# Tuning a nanobody against a bacterial tetratricopeptide repeat protein

The target is a bacterial tetratricopeptide repeat protein, or possibly one domain of it.

Target sequence: MKNELLSQKIVDFTQKAKALMLNGNYQASINKYKEALDLLGEKAMNSKYAVMLFSGIGEIYFLQKKWEDALEYYGYAVNSDGGLGEPLIHLRLGQLRFELGHIEKAKDELLRAYMGGGDLMFKGEDPKYFQIICEIVCKASST

Starting nanobody: DVQLVESGGGLVQPGGSLRLSCAASESTISNYYMAWYRQGPGEQRELVAVITPGDSEIYADSVKGRFTISRDNAKNMVYLLMSNLRPEDTAVYYCNRAGDEPWGQGTQVTVSS

The site is largely helical. It combines the target's charged Glu104, Lys107, Asp108, Arg112, Glu135 and Lys139 with nonpolar Leu111, Met115, Ile136, Val137 and Ala140. Numbering is sequential along each chain rather than by an antibody scheme. Here, residues numbered 104 or higher are the target's, and lower ones are the nanobody's.

All structures are computed, so every effect on binding is a prediction rather than a measurement. Each design makes swaps in the template, the best sequence so far.

## 1. Positions 33, 59, 97 and 99

This design has arginine in place of Tyr33, histidine for Tyr59, lysine for Arg97 and leucine for Gly99. In CDR1, Tyr33 hydrogen-bonds to the target's Glu104 and rests against Lys107, Leu111 and Ile136. Tyr59 grazes Met115, Arg97 grazes Lys139, and Gly99's backbone bonds to Lys139.

The variant is predicted to associate far less readily than the template, with no reliable pose. A charge beside Leu111 and Ile136 may be costly, though any of the swaps could contribute.

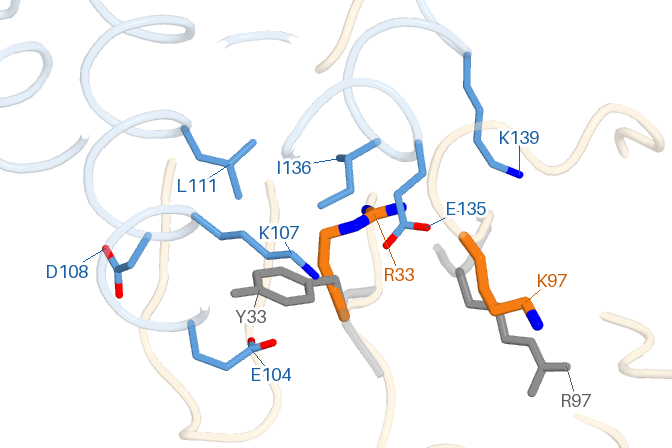
Arg33 and Lys97 laid onto the template's pose near Glu104, Leu111 and Lys139, with old side chains gray, new ones orange and target residues blue. Dashes in these pictures mark polar contacts in a single prediction; only those that persist from model to model count as bonds in the text.

## 2. Position 58

Valine goes in place of Ile58, a CDR2 residue lying against the target's Leu111, Arg112 and Met115.

Predicted binding deteriorates. Val58 no longer reaches Leu111, and Val50 shifts from Met115 to Leu111. A new bond from Asn96 to Lys139 does not compensate. Isoleucine's extra carbon probably helps fill this greasy patch.

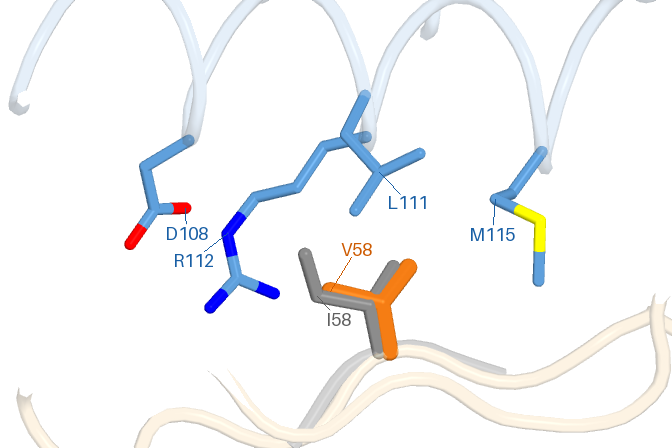
Valine in place of Ile58, beside Leu111, Arg112 and Met115.

## 3. Positions 33, 59, 98 and 101

Here lysine is in place of Tyr33, threonine of Tyr59, valine of Ala98 and asparagine of Glu101. Tyr33 spans Glu104 to Ile136, and Tyr59 skims Met115. In CDR3, Ala98 touches Glu135 and Glu101's backbone bonds to Lys139.

With these swaps, the target is expected to be engaged far worse, and the complex cannot be modelled confidently. A flexible, charged lysine may be a poor substitute for a ring.

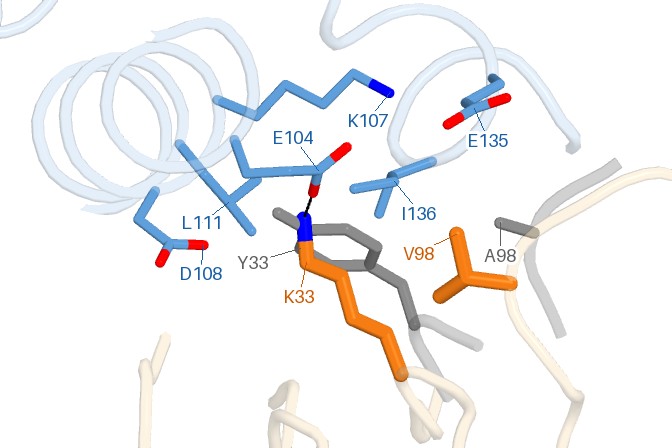
Lys33 and Val98, shown with Glu104, Leu111, Glu135 and Ile136.

## 4. Positions 33, 54, 98 and 101

Lysine in place of Tyr33 now comes with arginine for Gly54, leucine for Ala98 and aspartate for Glu101. Gly54 has no steady partner, while the others meet the target around Leu111, Glu135 and Lys139 respectively.

Interaction is predicted to be strongly disfavoured, with no dependable pose. Every design with a positive residue at 33 has lost ground, but none isolates that swap.

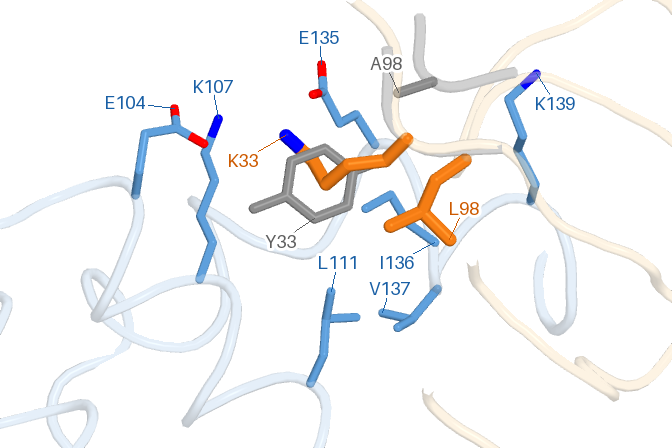
Lys33 and Leu98 laid onto the template's pose, near Leu111, Glu135 and Ile136.

## 5. Positions 99 and 101

Aspartate goes in place of Gly99, and serine in place of Glu101. Both old residues hydrogen-bond to the target's Lys139 through their backbones.

The variant is predicted to associate more readily and becomes the template. Both bonds persist, so the contacts do not explain the gain. Moving the negative charge might suit Lys139, or replacing glycine might steady the loop.

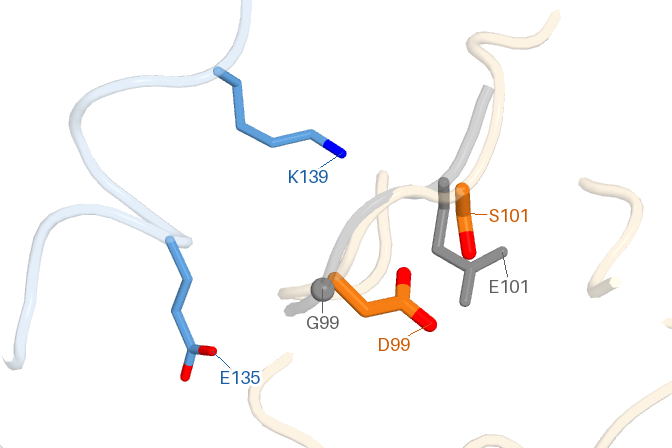
Asp99 and Ser101, with the target's Glu135 and Lys139.

## 6. Positions 56, 58, 97 and 100

This design puts tyrosine in place of Ser56, methionine in place of Ile58, and tryptophan in place of both Arg97 and Asp100. Ile58 covers the Leu111 patch. Ser56 brushes Asp108 and Arg112, and the other two brush Lys139.

Predicted binding deteriorates sharply, and no clear pose emerges. Three large rings may crowd the edges of the interface.

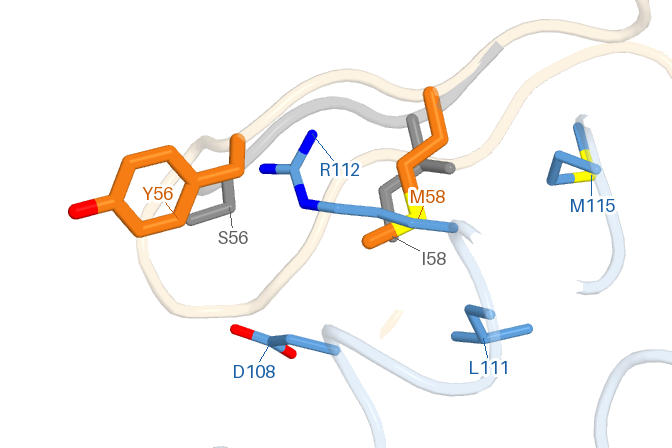
Met58 and Tyr56, with Asp108, Leu111, Arg112 and Met115.

## 7. Positions 57, 58, 99 and 101

The swaps are tyrosine in place of Glu57, glutamate for Ile58, glycine for Asp99 and proline for Ser101. Glu57 grazes Arg112, Ile58 meets Leu111 and Met115, and both CDR3 backbones bond to Lys139.

The target is expected to be engaged far worse, with the nanobody's placement uncertain. Glutamate would bring charge to a nonpolar patch, and proline could distort the loop beside Lys139.

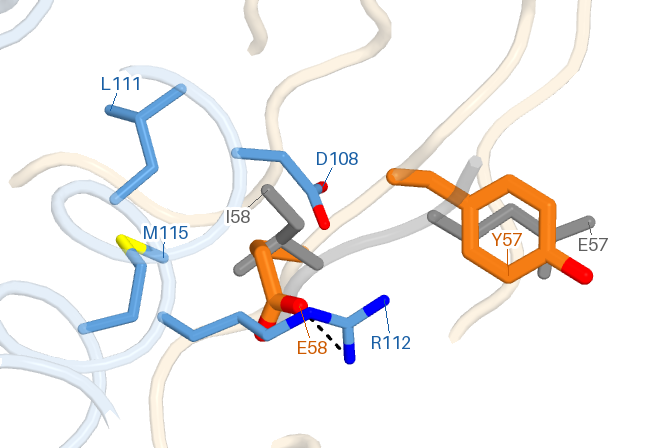
Glu58 and Tyr57, with Leu111, Arg112 and Met115.

## 8. Positions 96 and 98

Valine goes in place of Asn96, which leans on Lys139, and asparagine in place of Ala98, which touches Glu135 and Ile136.

Interaction is predicted to be essentially unaffected, so the template stays. Both new residues keep the old partners. The nanobody's Tyr37 gains bonds to the backbone of Val137 and Lys139, and Ala35 reaches Ile136, but Tyr33 and Leu47 lose Ile136. These changes may cancel.

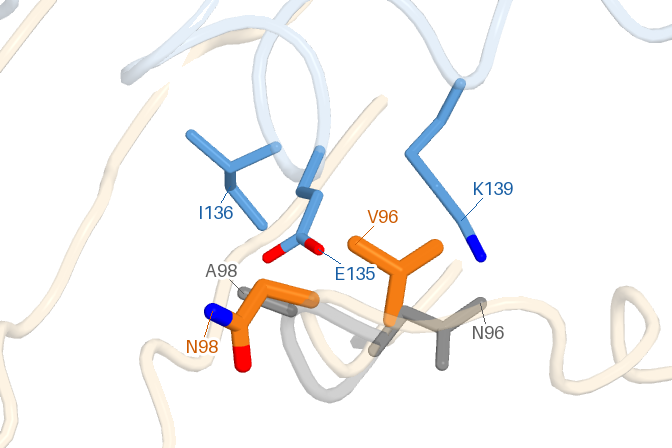
Asn98 and Val96, beside Glu135, Ile136 and Lys139.

## 9. Positions 31, 56, 59 and 98

This design has glycine in place of Asn31, asparagine for Ser56, phenylalanine for Tyr59 and glycine for Ala98. Asn31 has no steady contact, Ser56 skims Asp108 and Arg112, Tyr59 skims Met115, and Ala98 meets Glu135 and Ile136.

The variant is predicted to associate more readily, and all four swaps enter the template. Asn56 hydrogen-bonds to the target's Asp108, Gly98 makes only glancing contacts, and Leu47 reaches Val137. Positions 31 and 59 interact much as before. The longer amide at 56 and extra room at 98 are plausible contributors, though neither is isolated.

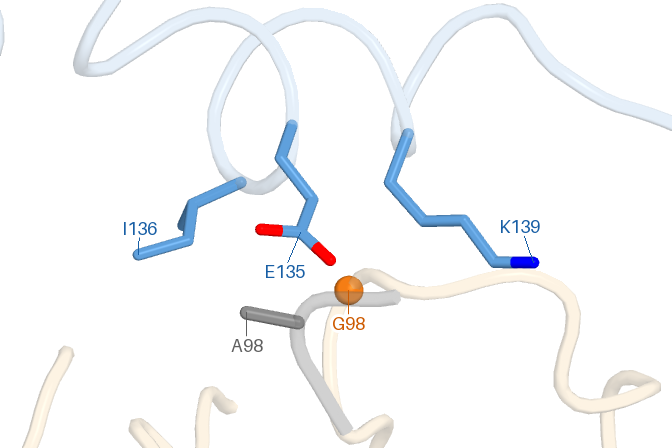
Glycine in place of Ala98, near Glu135, Ile136 and Lys139.

## 10. Positions 33 and 56

Tryptophan goes in place of Tyr33, which bonds to Glu104 and lies against Lys107, Leu111 and Ile136. Aspartate replaces Asn56, the partner of Asp108.

Predicted binding deteriorates greatly. Trp33 keeps all of tyrosine's contacts, but Asp56 sets a negative charge next to the target's Asp108. Leu47 also loses Val137, and Trp103 its bond to Ser142. Repulsion is the likeliest cause, although tryptophan's bulk may add to it.

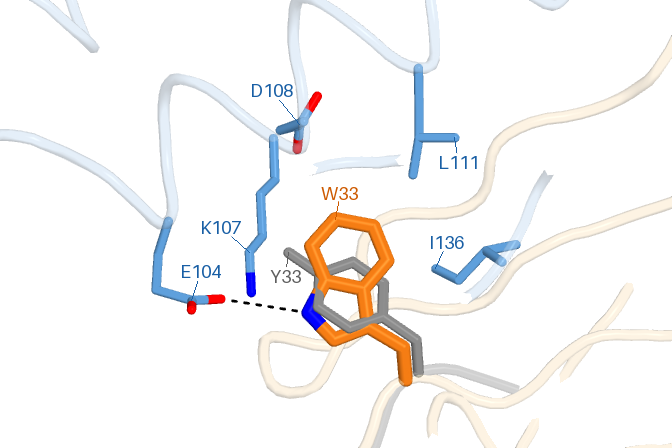
Tryptophan in place of Tyr33, among Glu104, Lys107, Leu111 and Ile136.

## 11. Positions 33, 52, 57 and 100

Here phenylalanine is in place of Tyr33, isoleucine of Thr52, serine of Glu57 and asparagine of Asp100. Tyr33 bonds to Glu104, and Glu57's backbone to Arg112. Thr52 grazes Asp108, and Asp100 grazes Lys139.

The target is expected to be engaged far worse. Without a trustworthy pose, contacts cannot show which swap matters.

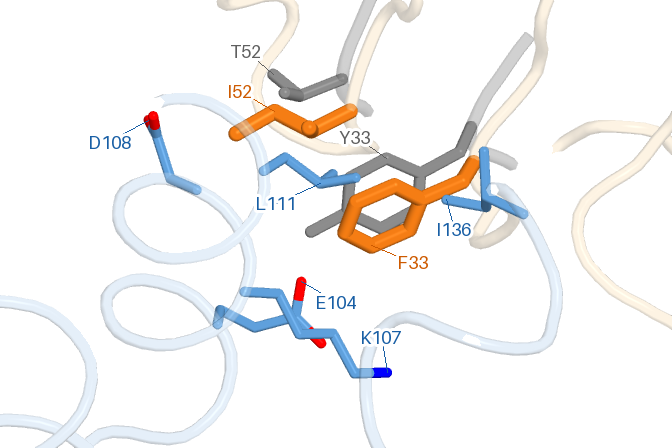
Phe33 and Ile52, with Glu104, Asp108, Leu111 and Ile136.

## 12. Position 98

Leucine goes in place of Gly98, which sits in light contact with Glu135, Ile136 and Lys139.

Interaction is predicted to be strongly disfavoured. Leu98 presses against Ile136, while Leu47 loses Val137. Glycine, alanine and asparagine have all been accommodated here, so the larger, branched leucine probably disturbs the fit.

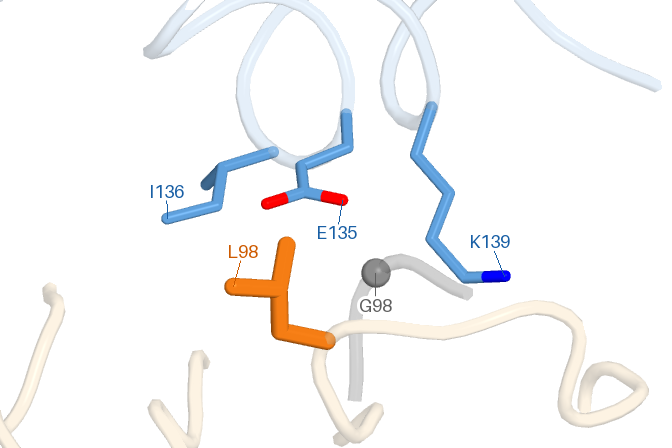
Leucine in place of Gly98, beside Glu135, Ile136 and Lys139.

## 13. Positions 33, 52, 58 and 101

This design has leucine in place of Tyr33, serine for Thr52, alanine for Ile58 and threonine for Ser101. Tyr33 reaches Glu104, Lys107, Leu111 and Ile136, while Ile58 reaches Asp108, Leu111, Arg112 and Met115. Thr52 brushes Asp108, and Ser101's backbone bonds to Lys139.

The variant is predicted to associate far less readily. Leu33 gives up Glu104 and Lys107, and Ala58 gives up Asp108 and Leu111. The other swaps preserve their contacts. Shrinking two central side chains probably leaves gaps, even though Ala35 gains Ile136.

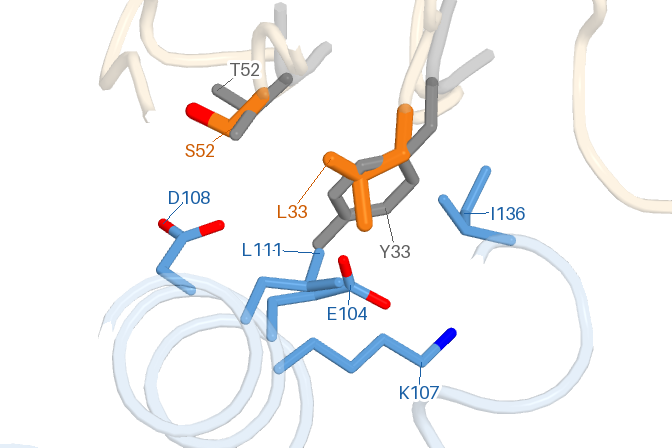
Leu33 and Ser52, with Glu104, Lys107, Asp108 and Leu111.

## 14. Position 33

Phenylalanine goes in place of Tyr33, removing the hydroxyl from a residue that hydrogen-bonds to Glu104.

Predicted binding improves, making this the template. Phe33 loses the bond but lies against Glu104, Lys107, Leu111 and Ile136. Nearby, Thr52 settles against Asp108 and Pro53 against Glu104. The plain ring apparently allows a closer fit, worth more than the bond. The loss in design 11 therefore probably involves its other swaps.

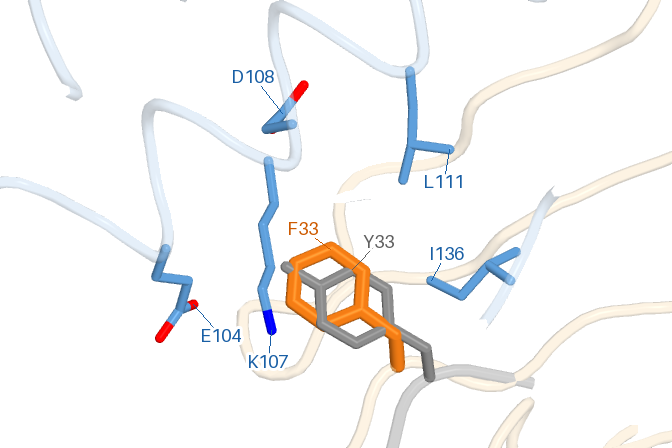
Phenylalanine in place of Tyr33, among Glu104, Lys107, Leu111 and Ile136.

## 15. Positions 58 and 100

Valine goes in place of Ile58, which spans Asp108 to Met115, and tryptophan in place of Asp100, which skims Lys139.

The target is expected to be engaged far worse, with no well-defined pose. Valine alone is a smaller setback in design 2, suggesting that Trp100 adds its own cost.

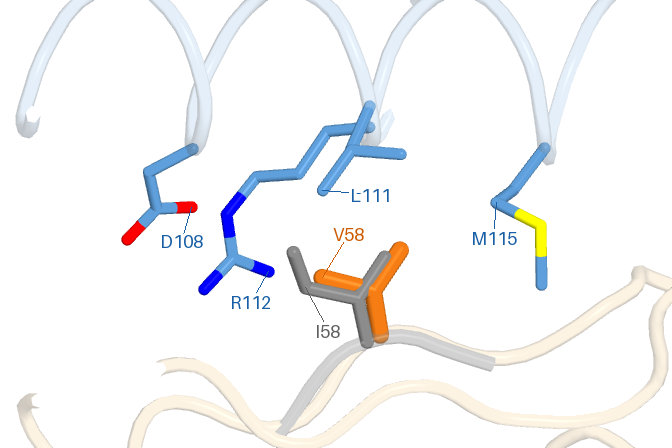
Valine in place of Ile58, with Asp108, Leu111, Arg112 and Met115.

## 16. Positions 54 and 57

Aspartate goes in place of Gly54, which grazes Glu104, and glycine in place of Glu57, whose backbone bonds to Arg112.

Interaction is predicted to be strongly disfavoured. Neither new residue holds a steady contact. In the wider interface, Arg45 loses Ala140, Val50 loses Met115 and Trp103 loses Ser142. Moving a glycine may reshape CDR2, and Glu104 may repel the aspartate.

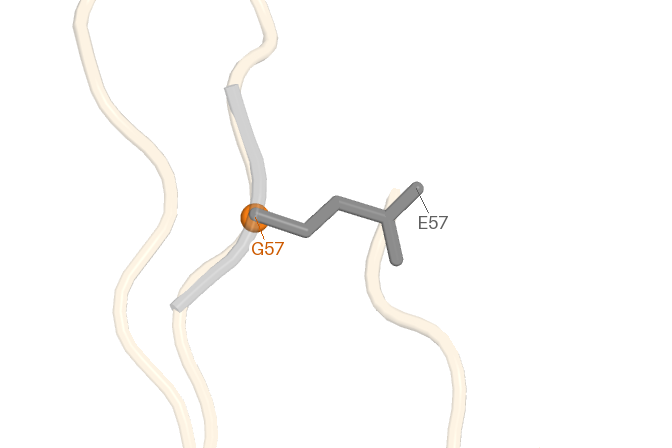
Glycine in place of Glu57, with the template laid onto the new pose and no target residue near enough to draw.

## 17. Positions 56 and 99

Serine goes in place of Asn56, which bonds to Asp108, and glycine in place of Asp99, whose backbone bonds to Lys139. Both restore starting residues.

The variant is predicted to associate far less readily. Ser56 only brushes Asp108 and Arg112, while Phe33 loses Glu104, Thr52 loses Asp108 and Arg45 loses Ala140. Gly99 keeps its bond, and Asn96 and Arg97 add others to Lys139. Losing the hold on Asp108 may outweigh those gains, though the swaps are not separated.

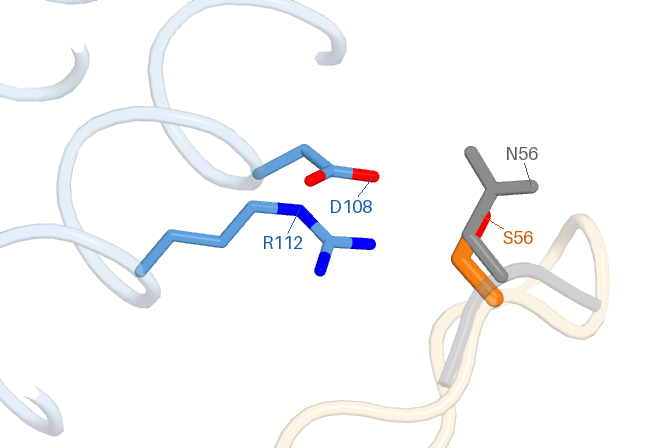
Serine in place of Asn56, near Asp108 and Arg112.

## What this target wants

Design 14 is the best overall, with a confidently modelled interface and predicted binding far better than the start. It carries Gly31, Phe33, Asn56, Phe59, Gly98, Asp99 and Ser101.

Its sequence: DVQLVESGGGLVQPGGSLRLSCAASESTISGYFMAWYRQGPGEQRELVAVITPGDNEIFADSVKGRFTISRDNAKNMVYLLMSNLRPEDTAVYYCNRGDDSPWGQGTQVTVSS

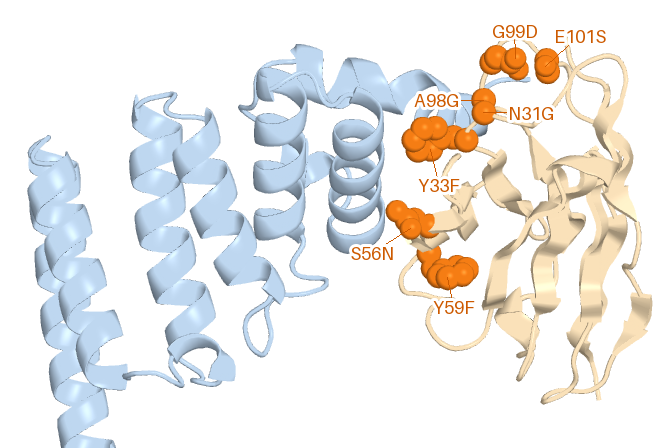
The final complex, with the target pale blue, the nanobody pale orange and changed side chains as orange spheres.

The predictions favor nonpolar side chains that fit closely around the target's Leu111: phenylalanine at nanobody position 33 and isoleucine at 58. At 56 they favor a neutral hydrogen-bond donor facing Asp108, and at 98 a small residue. Asp99 and Ser101 are favored as a pair, holding Lys139 through their backbones. Glu57's backbone bond to Arg112 appears worth keeping, as do framework residues Tyr37, Arg45, Leu47 and Trp103, which cover Met115 and the stretch from Ile136 to Ser142.

The clearest things to avoid are a shortened side chain at 58, leucine at 98 and, probably, negative charge beside Asp108. Positive charge at 33 and tryptophan at 100 also look unfavorable, though they appear only alongside other swaps.